# Shaping a minibinder to a Bacillus ParB/Sulfiredoxin domain

The target is a ParB/Sulfiredoxin domain-containing protein from Bacillus.

Target sequence: MSEIISALDLLHPKQIRFHESYEHKRLEQICRVMESEGVLRNPPLVSELSDGNYLLLDGAHRMKAMMALGCKRVAVQVVPDEKIKIRAWNHLLPMGEWINNLKKEPTIIWSDKIIGNKRLLVKITEANKQEHFLYARDLNGDLFTHLEIWHRIVGLYQHEYTVRRHSNDTEVWPHSNEILMSYPEYSLMELKKIIEAKFLMPAGVTRTTLSGRLLNLRIPLHILRTEVYPAGEWETLCGNWSKCLRLYDEPIYVYDA

Starting minibinder: MSKSTKEFFKKYDELNKEEDDFNKIFNKAMSEDLSDEEYKALFEAKIKFFVKMKDKYDKLFDY

Co-folded model of the target and the binder:
Amino acid sequence: MSEIISALDLLHPKQIRFHESYEHKRLEQICRVMESEGVLRNPPLVSELSDGNYLLLDGAHRMKAMMALGCKRVAVQVVPDEKIKIRAWNHLLPMGEWINNLKKEPTIIWSDKIIGNKRLLVKITEANKQEHFLYARDLNGDLFTHLEIWHRIVGLYQHEYTVRRHSNDTEVWPHSNEILMSYPEYSLMELKKIIEAKFLMPAGVTRTTLSGRLLNLRIPLHILRTEVYPAGEWETLCGNWSKCLRLYDEPIYVYDA
Amino acid sequence: MSKSTKEFFKKYDELNKEEDDFNKIFNKAMSEDLSDEEYKALFEAKIKFFVKMKDKYDKLFDY
């Protein structure tokens, strides 16, 4: 059996730890598609926590969909820490009252320059290429001090404005009525520390990357729903998937309709 | 969808509306000229609301 297929597992939903608030509006459509197709196309990604539970890295809507459909178990790909890189999503959104509220925030310092080796809250880019670097007024505040401010920043706009997410390794420039919010990357260790302390990341700012993501397994939904754990059928499925994997070591385009 | 899944989404939509209604009130309050105490109290209310909603969603998901 392929080594990567041994990373697949069937977990109890209560073992899963979410790391961010998620947008609730899409869930019904995702459930409808999953039920119509009778499969989970791609397993969500998890990383093992020190308490034996699993941090959900990617696939929050698919995970919630399995729960909403009453699945007895969830299918996941367990990813070893050394293969995980936590990148960032940048937020592109319209100007609006939220920026005025951000300027009023008493715990934030606005700087036109990077301040030494201090933790950046966010870089703001305007259409005229003006850049601003925001820092906590307590420049030596710990991870959780910064997390609280981060939540307030994202909370100023996330529910009222259409936020377009862009990979932080892609160059994007805002138009005259837009602002680009460029968030820093956090380490996997920092993310686990936050979640183990029972806090969350702001929605939509972390982006998981890894090599060897399993796609198109089309895991039968009945495997997830049956009352009795389907050990024999699961083993057979894993054996079959193991025989038909293709590793791409170059960029590809996949039509996902 | 099954009858039980449709019932789930009726309850889910009610929770979404409760959250949307709160966010509208919160955002309107944030648009006003707030004292530092009012600003702080508003975010404390938001945190309490999100904790309550998380509990309601968790119960709905049987989580």

All structures and changes in binding described here come from computation, not experiment.

## Helix 1 and the chain ends

Round 1 introduces N16T/D62S and is predicted to diminish binding sharply. In the starting binder, N16 rests against target H24 and D62 grazes target K14. The variant has no reliable bound arrangement. These modest contacts hardly explain so large a loss, and the starting design stays.

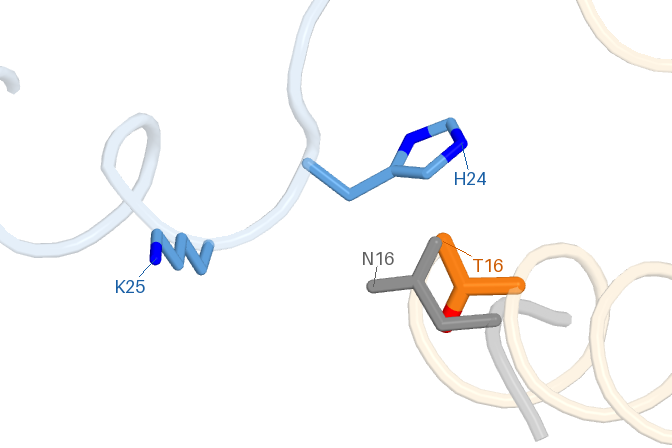
N16T near target H24 and K25, with the old side chain gray, the new one orange and target residues blue. Here and below, any dashes link polar atoms that lie close in one sampled model; the description keeps to bonds found in a majority of the models.

In round 2, M1F/Y63R is predicted to boost binding. Binder M1 lay against target E28 alone, whereas the broad ring of F1 also covers C31, R32 and L69. R63 gives up the tyrosine's contacts with target P13, K14, I16, F18 and M67, instead hydrogen-bonding to the A68 backbone and lying against G70. Binder D62 gains a salt bridge to target K14. Either end could supply the benefit, and both substitutions are carried forward.

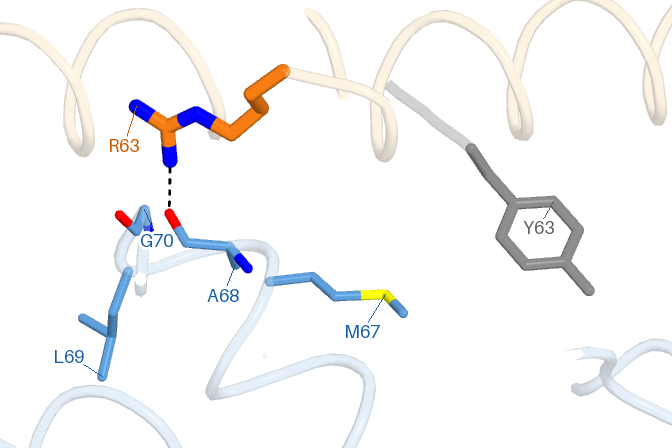
Y63R beside target M67, A68, L69 and G70, with the old binder laid onto the new pose.

Round 3 tries T5V/F8L/F50L, which is predicted to diminish binding. Binder L8 still meets target A68 and V5 only brushes it, but L50 loses the phenylalanine's hold on target S21 and L200. The binder shifts, moving F1 from target E28 to E35. The leucines may be too small to replace the rings, and the best design so far is unchanged.

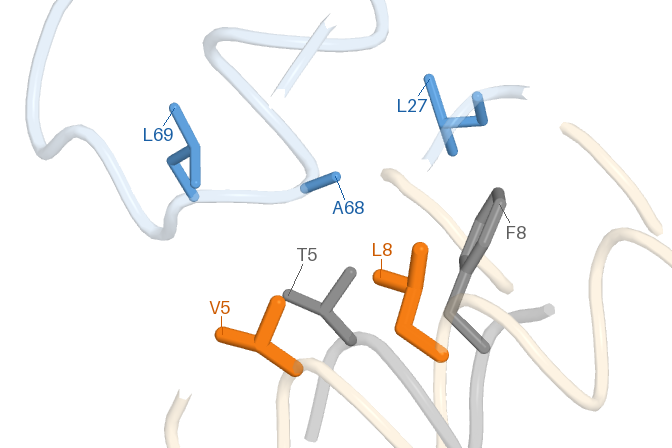
F8L and T5V with target L27, A68 and L69.

A steep drop in binding is predicted for F8S/K46E/F61Y in round 4, and no dependable complex emerges. Binder F8 had rested on target A68, K46 had hydrogen-bonded to the G155 backbone, and F61 had nestled against L27, K64 and M67. Hydroxyl groups may suit the greasy contacts poorly, and glutamate cannot donate lysine's hydrogen bond.

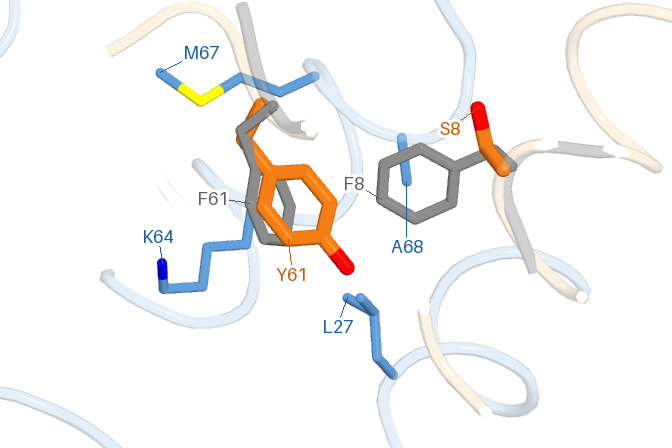
F61Y and F8S laid onto the earlier pose, with target L27, K64, M67 and A68.

F8V/N16Q/F50P, in round 5, is also predicted to diminish binding greatly, leaving the binder's placement uncertain. It removes the rings facing target A68 and the S21/L200 patch, and alters a light contact with H24. Proline may also disrupt binder helix 2, since it lacks a backbone NH.

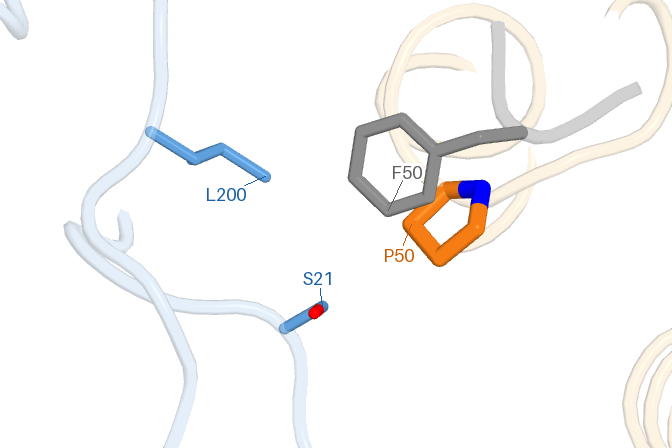
F50P laid onto the earlier pose, beside target S21 and L200.

## Helix 2 opposite target R152

Round 6 brings S4D/S31T/F43W and a predicted boost in binding. Binder positions 4 and 31 have no lasting target contact before or after. F43 lay on target R152 and L156, and the larger W43 reaches G155 too. Binder K46 loses its bond to the G155 backbone, while R63 gains one to the M67 backbone. Tryptophan's wider surface is the likeliest cause, though it is not tested alone. All three substitutions are kept.

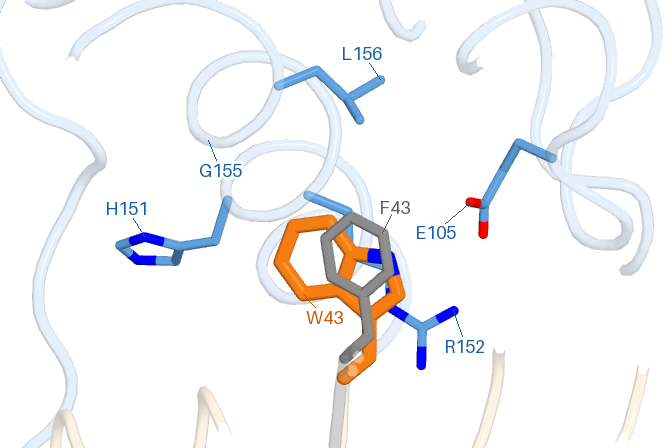
F43W among target E105, H151, R152, G155 and L156.

With E32A/I47R in round 7, predicted binding is essentially unchanged. Binder A32 skims target K104, where the glutamate had no regular partner. R47 loses isoleucine's faint contact with target E148 and forms no salt bridge, despite the opposite charges. Neither substitution is retained.

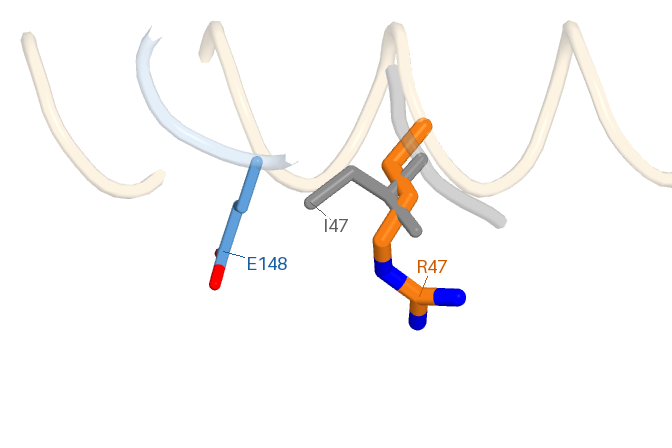
I47R near target E148.

## Around target H24, L27 and E160

Round 8, F9H/N16L, is predicted to diminish binding severely and yields no trustworthy pose. Binder F9 had spanned target L27, E28, C31 and A68, while N16 only grazed H24. Smaller, more polar histidine probably fits this largely nonpolar patch badly. However, every variant replacing N16 has also fared poorly, so its role remains open.

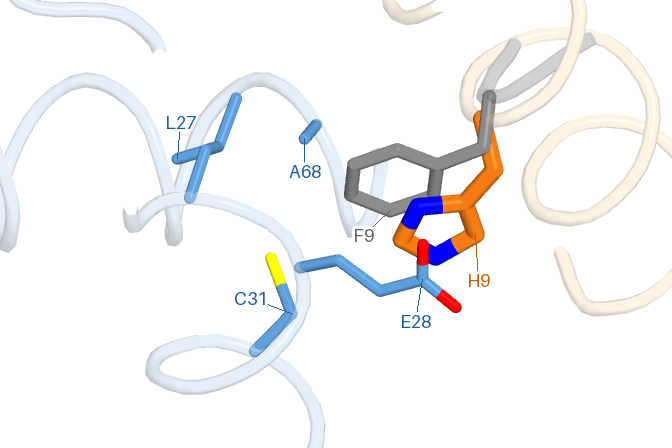
F9H laid onto the earlier pose, with target L27, E28, C31 and A68.

For F1Y/F8M/W43Y in round 9, the prediction is again greatly diminished binding. The binder moves: Y1 trades target E28, C31, R32 and L69 for E35, M8 trades L27 for C31 while keeping A68, and Y43 loses steady contact altogether. Binder F9 and Y12 also leave target L27, and Y12 loses its bond to the H24 backbone. Even these conservative substitutions seem enough together to unseat both helices.

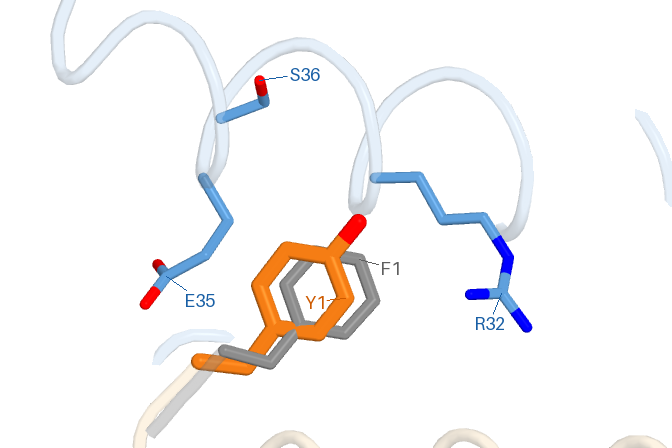
F1Y near target R32, E35 and S36, with the old binder laid onto the new pose.

Round 10 combines E19V/N27Q/M30I and is predicted to diminish binding markedly, with no credible complex. Previously, binder E19 brushed target H24, N27 hydrogen-bonded to E160, and M30 lay against N101 with a backbone hydrogen bond. Longer glutamine might misplace the amide facing E160, but this round cannot single out a cause.

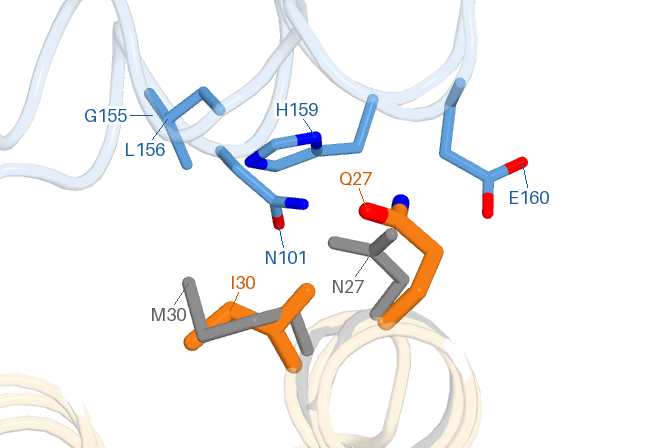
N27Q and M30I laid onto the earlier pose, with target N101, G155, L156, H159 and E160.

In round 11, F9D/Y57F is predicted to diminish binding drastically, and the binder finds no well-defined position. Binder Y57, which rested on target H24, loses only its hydroxyl. D9 replaces a ring with a negative charge facing nonpolar target L27 and acidic E28. As with histidine, polarity at position 9 is the more plausible problem.

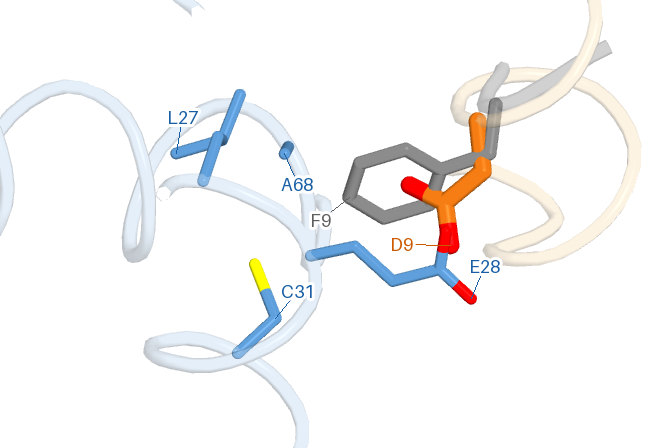
F9D laid onto the earlier pose, facing target L27, E28, C31 and A68.

## The charged patch at target E105 and its surroundings

Round 12 makes T5V/Y39R/K40E, which is predicted to boost binding. Binder R39 turns tyrosine's hydrogen bond with target E105 into a salt bridge and lies along K104. E40 pairs with target R152, where lysine had no steady partner. These attractions apparently outweigh the like charges nearby, R39 with K104 and E40 with E105. Binder W43 adds a hydrogen bond to E105, and V5 settles against target L69 more fully than threonine did. The trio joins the best design so far.

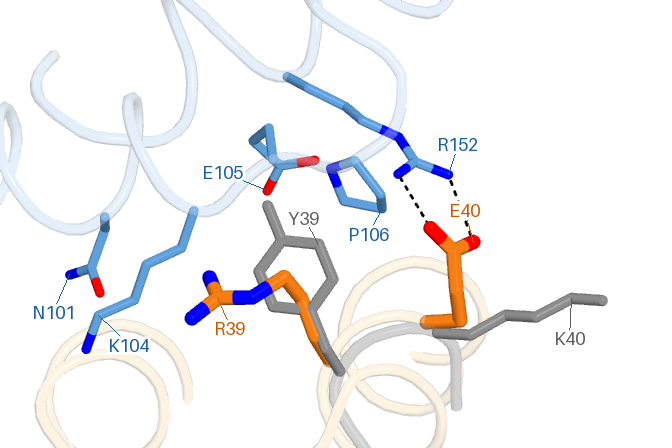
Y39R and K40E with target N101, K104, E105, P106 and R152.

E19V/I47R leaves predicted binding about level in round 13 and is not adopted. The binder loses only glancing contacts with target H24 and E148, and arginine again finds no partner. E19V therefore seems unlikely to explain round 10 by itself.

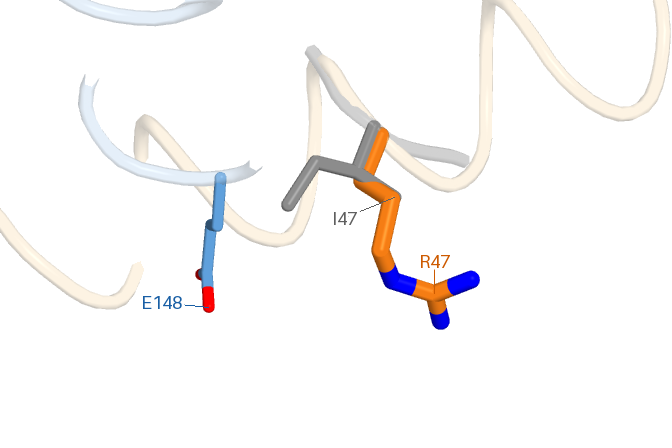
I47R with target E148.

Round 14, N27F/K54Q, likewise has little predicted effect on binding. Binder F27 keeps asparagine's contact with target E160 and extends to Y161, but Q54 only skims L200, which lysine lay against. Binder M30 loses its backbone hydrogen bond with target N101. Gains and losses may cancel, and the pair is set aside.

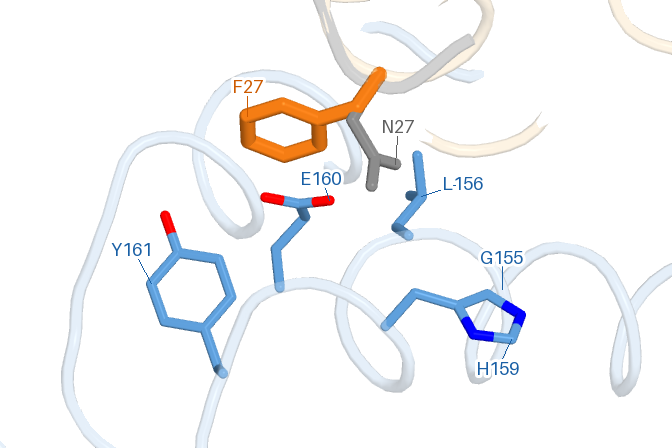
N27F among target G155, L156, H159, E160 and Y161.

Predicted binding also holds steady with N27F/M30I/K54Q in round 15. F27 and Q54 behave as before, while binder I30 exchanges methionine's bond with target N101 for contact with L156. Binder T31 now hydrogen-bonds to N101, N23 bonds to target H159, and D36 meets target P106. The extra contacts bring no clear advantage, and the variant is not kept.

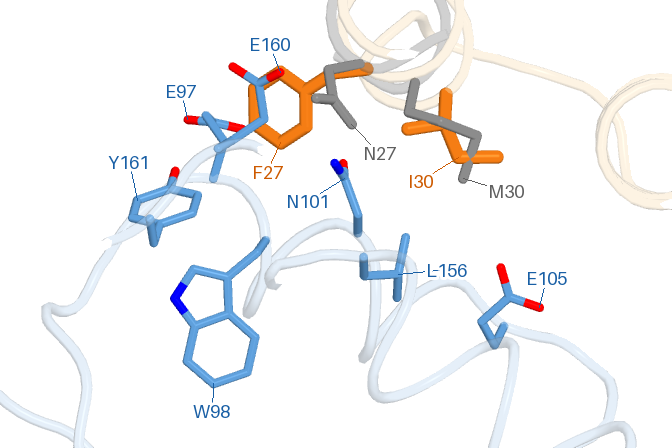
N27F and M30I with target E97, W98, N101, E105, L156, E160 and Y161.

In round 16, N27F/E32A is predicted to diminish binding. Binder F27 again reaches target Y161, A32 brushes K104, and M30 loses its hydrogen bond with N101. Both substitutions have appeared in neutral rounds, and the contacts do not explain this decline.

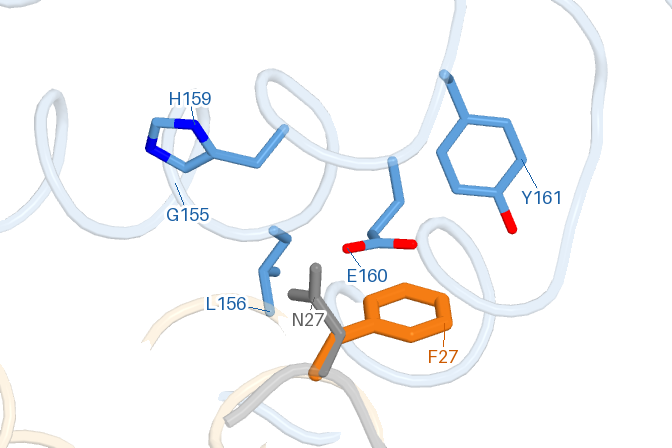
N27F beside target G155, L156, H159, E160 and Y161.

Round 17 pairs N27F/M30I, with no appreciable change predicted in binding. Binder F27 covers target E160 and Y161, I30 meets L156, and T31 takes over bonding to N101. The resemblance to round 15 suggests that K54Q matters little. The round 12 design stays.

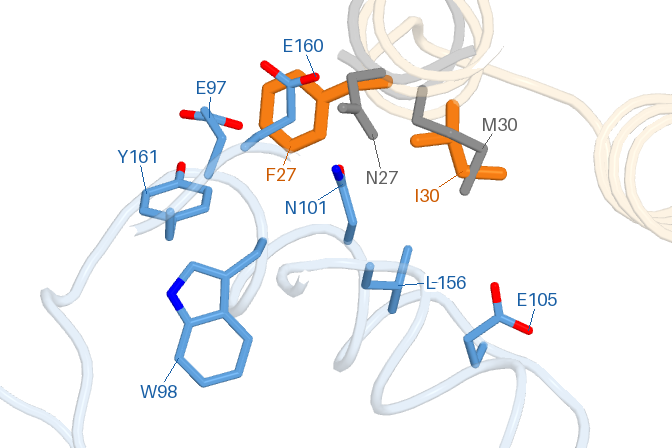
N27F and M30I near target E97, W98, N101, E105, L156, E160 and Y161.

R39A/K46N/F61W, in round 18, is predicted to diminish binding heavily and gives no convincing pose. Binder A39 cannot form the salt bridge to target E105, while K46 had only grazed G155 and H159. Tryptophan, like tyrosine earlier, may be too large or polar for the space F61 fills against target L27, K64 and M67.

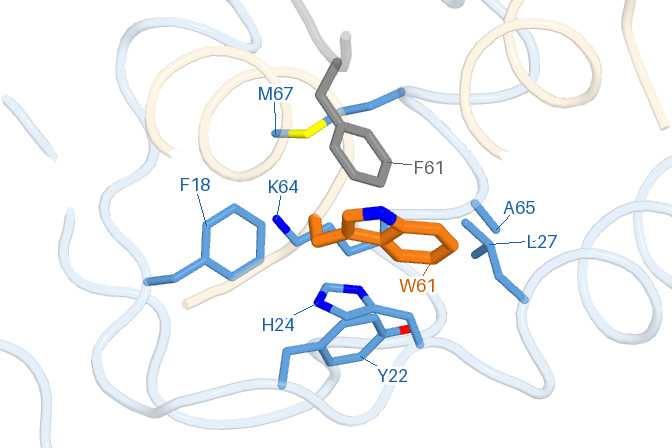
F61W laid onto the earlier pose, with target F18, Y22, H24, L27, K64, A65 and M67.

## The interface as a whole

The best design overall comes from round 12 and carries M1F/S4D/T5V/S31T/Y39R/K40E/F43W/Y63R. It is predicted to bind far better than the start, with a confidently modelled interface.

Final minibinder: FSKDVKEFFKKYDELNKEEDDFNKIFNKAMTEDLSDEEREALWEAKIKFFVKMKDKYDKLFDR

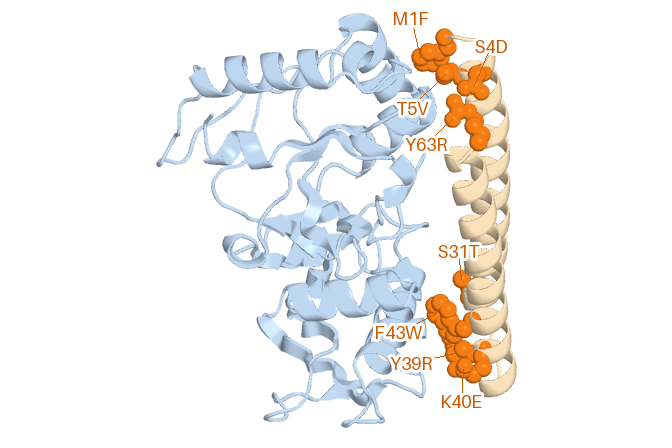
The final complex, with the target pale blue, the binder pale orange and side chains that differ from the start as orange spheres.

Every round combines substitutions, so individual preferences are inferences. The predictions favor phenylalanine at binder positions 1, 8, 9 and 61, covering the target surface around L27, C31, M67 and A68, with V5 against L69. Binder Y12 hydrogen-bonds to target H24, Y57 rests on that histidine, F50 meets L200, and R63 bonds to the backbone of M67 and A68. At the charged patch, the predictions favor binder R39 opposite target E105, E40 opposite R152, and a broad W43 that lies across R152 and L156 while bonding to E105.

Binder positions 19, 30, 47 and 54 appear tolerant, and a ring at 27 offers no predicted gain. The changes to avoid are shrinking the key rings or making them polar, enlarging F61, putting proline in helix 2 and removing the E105 salt bridge. N16 is also safer left alone, since every variant replacing it is predicted to bind much more weakly.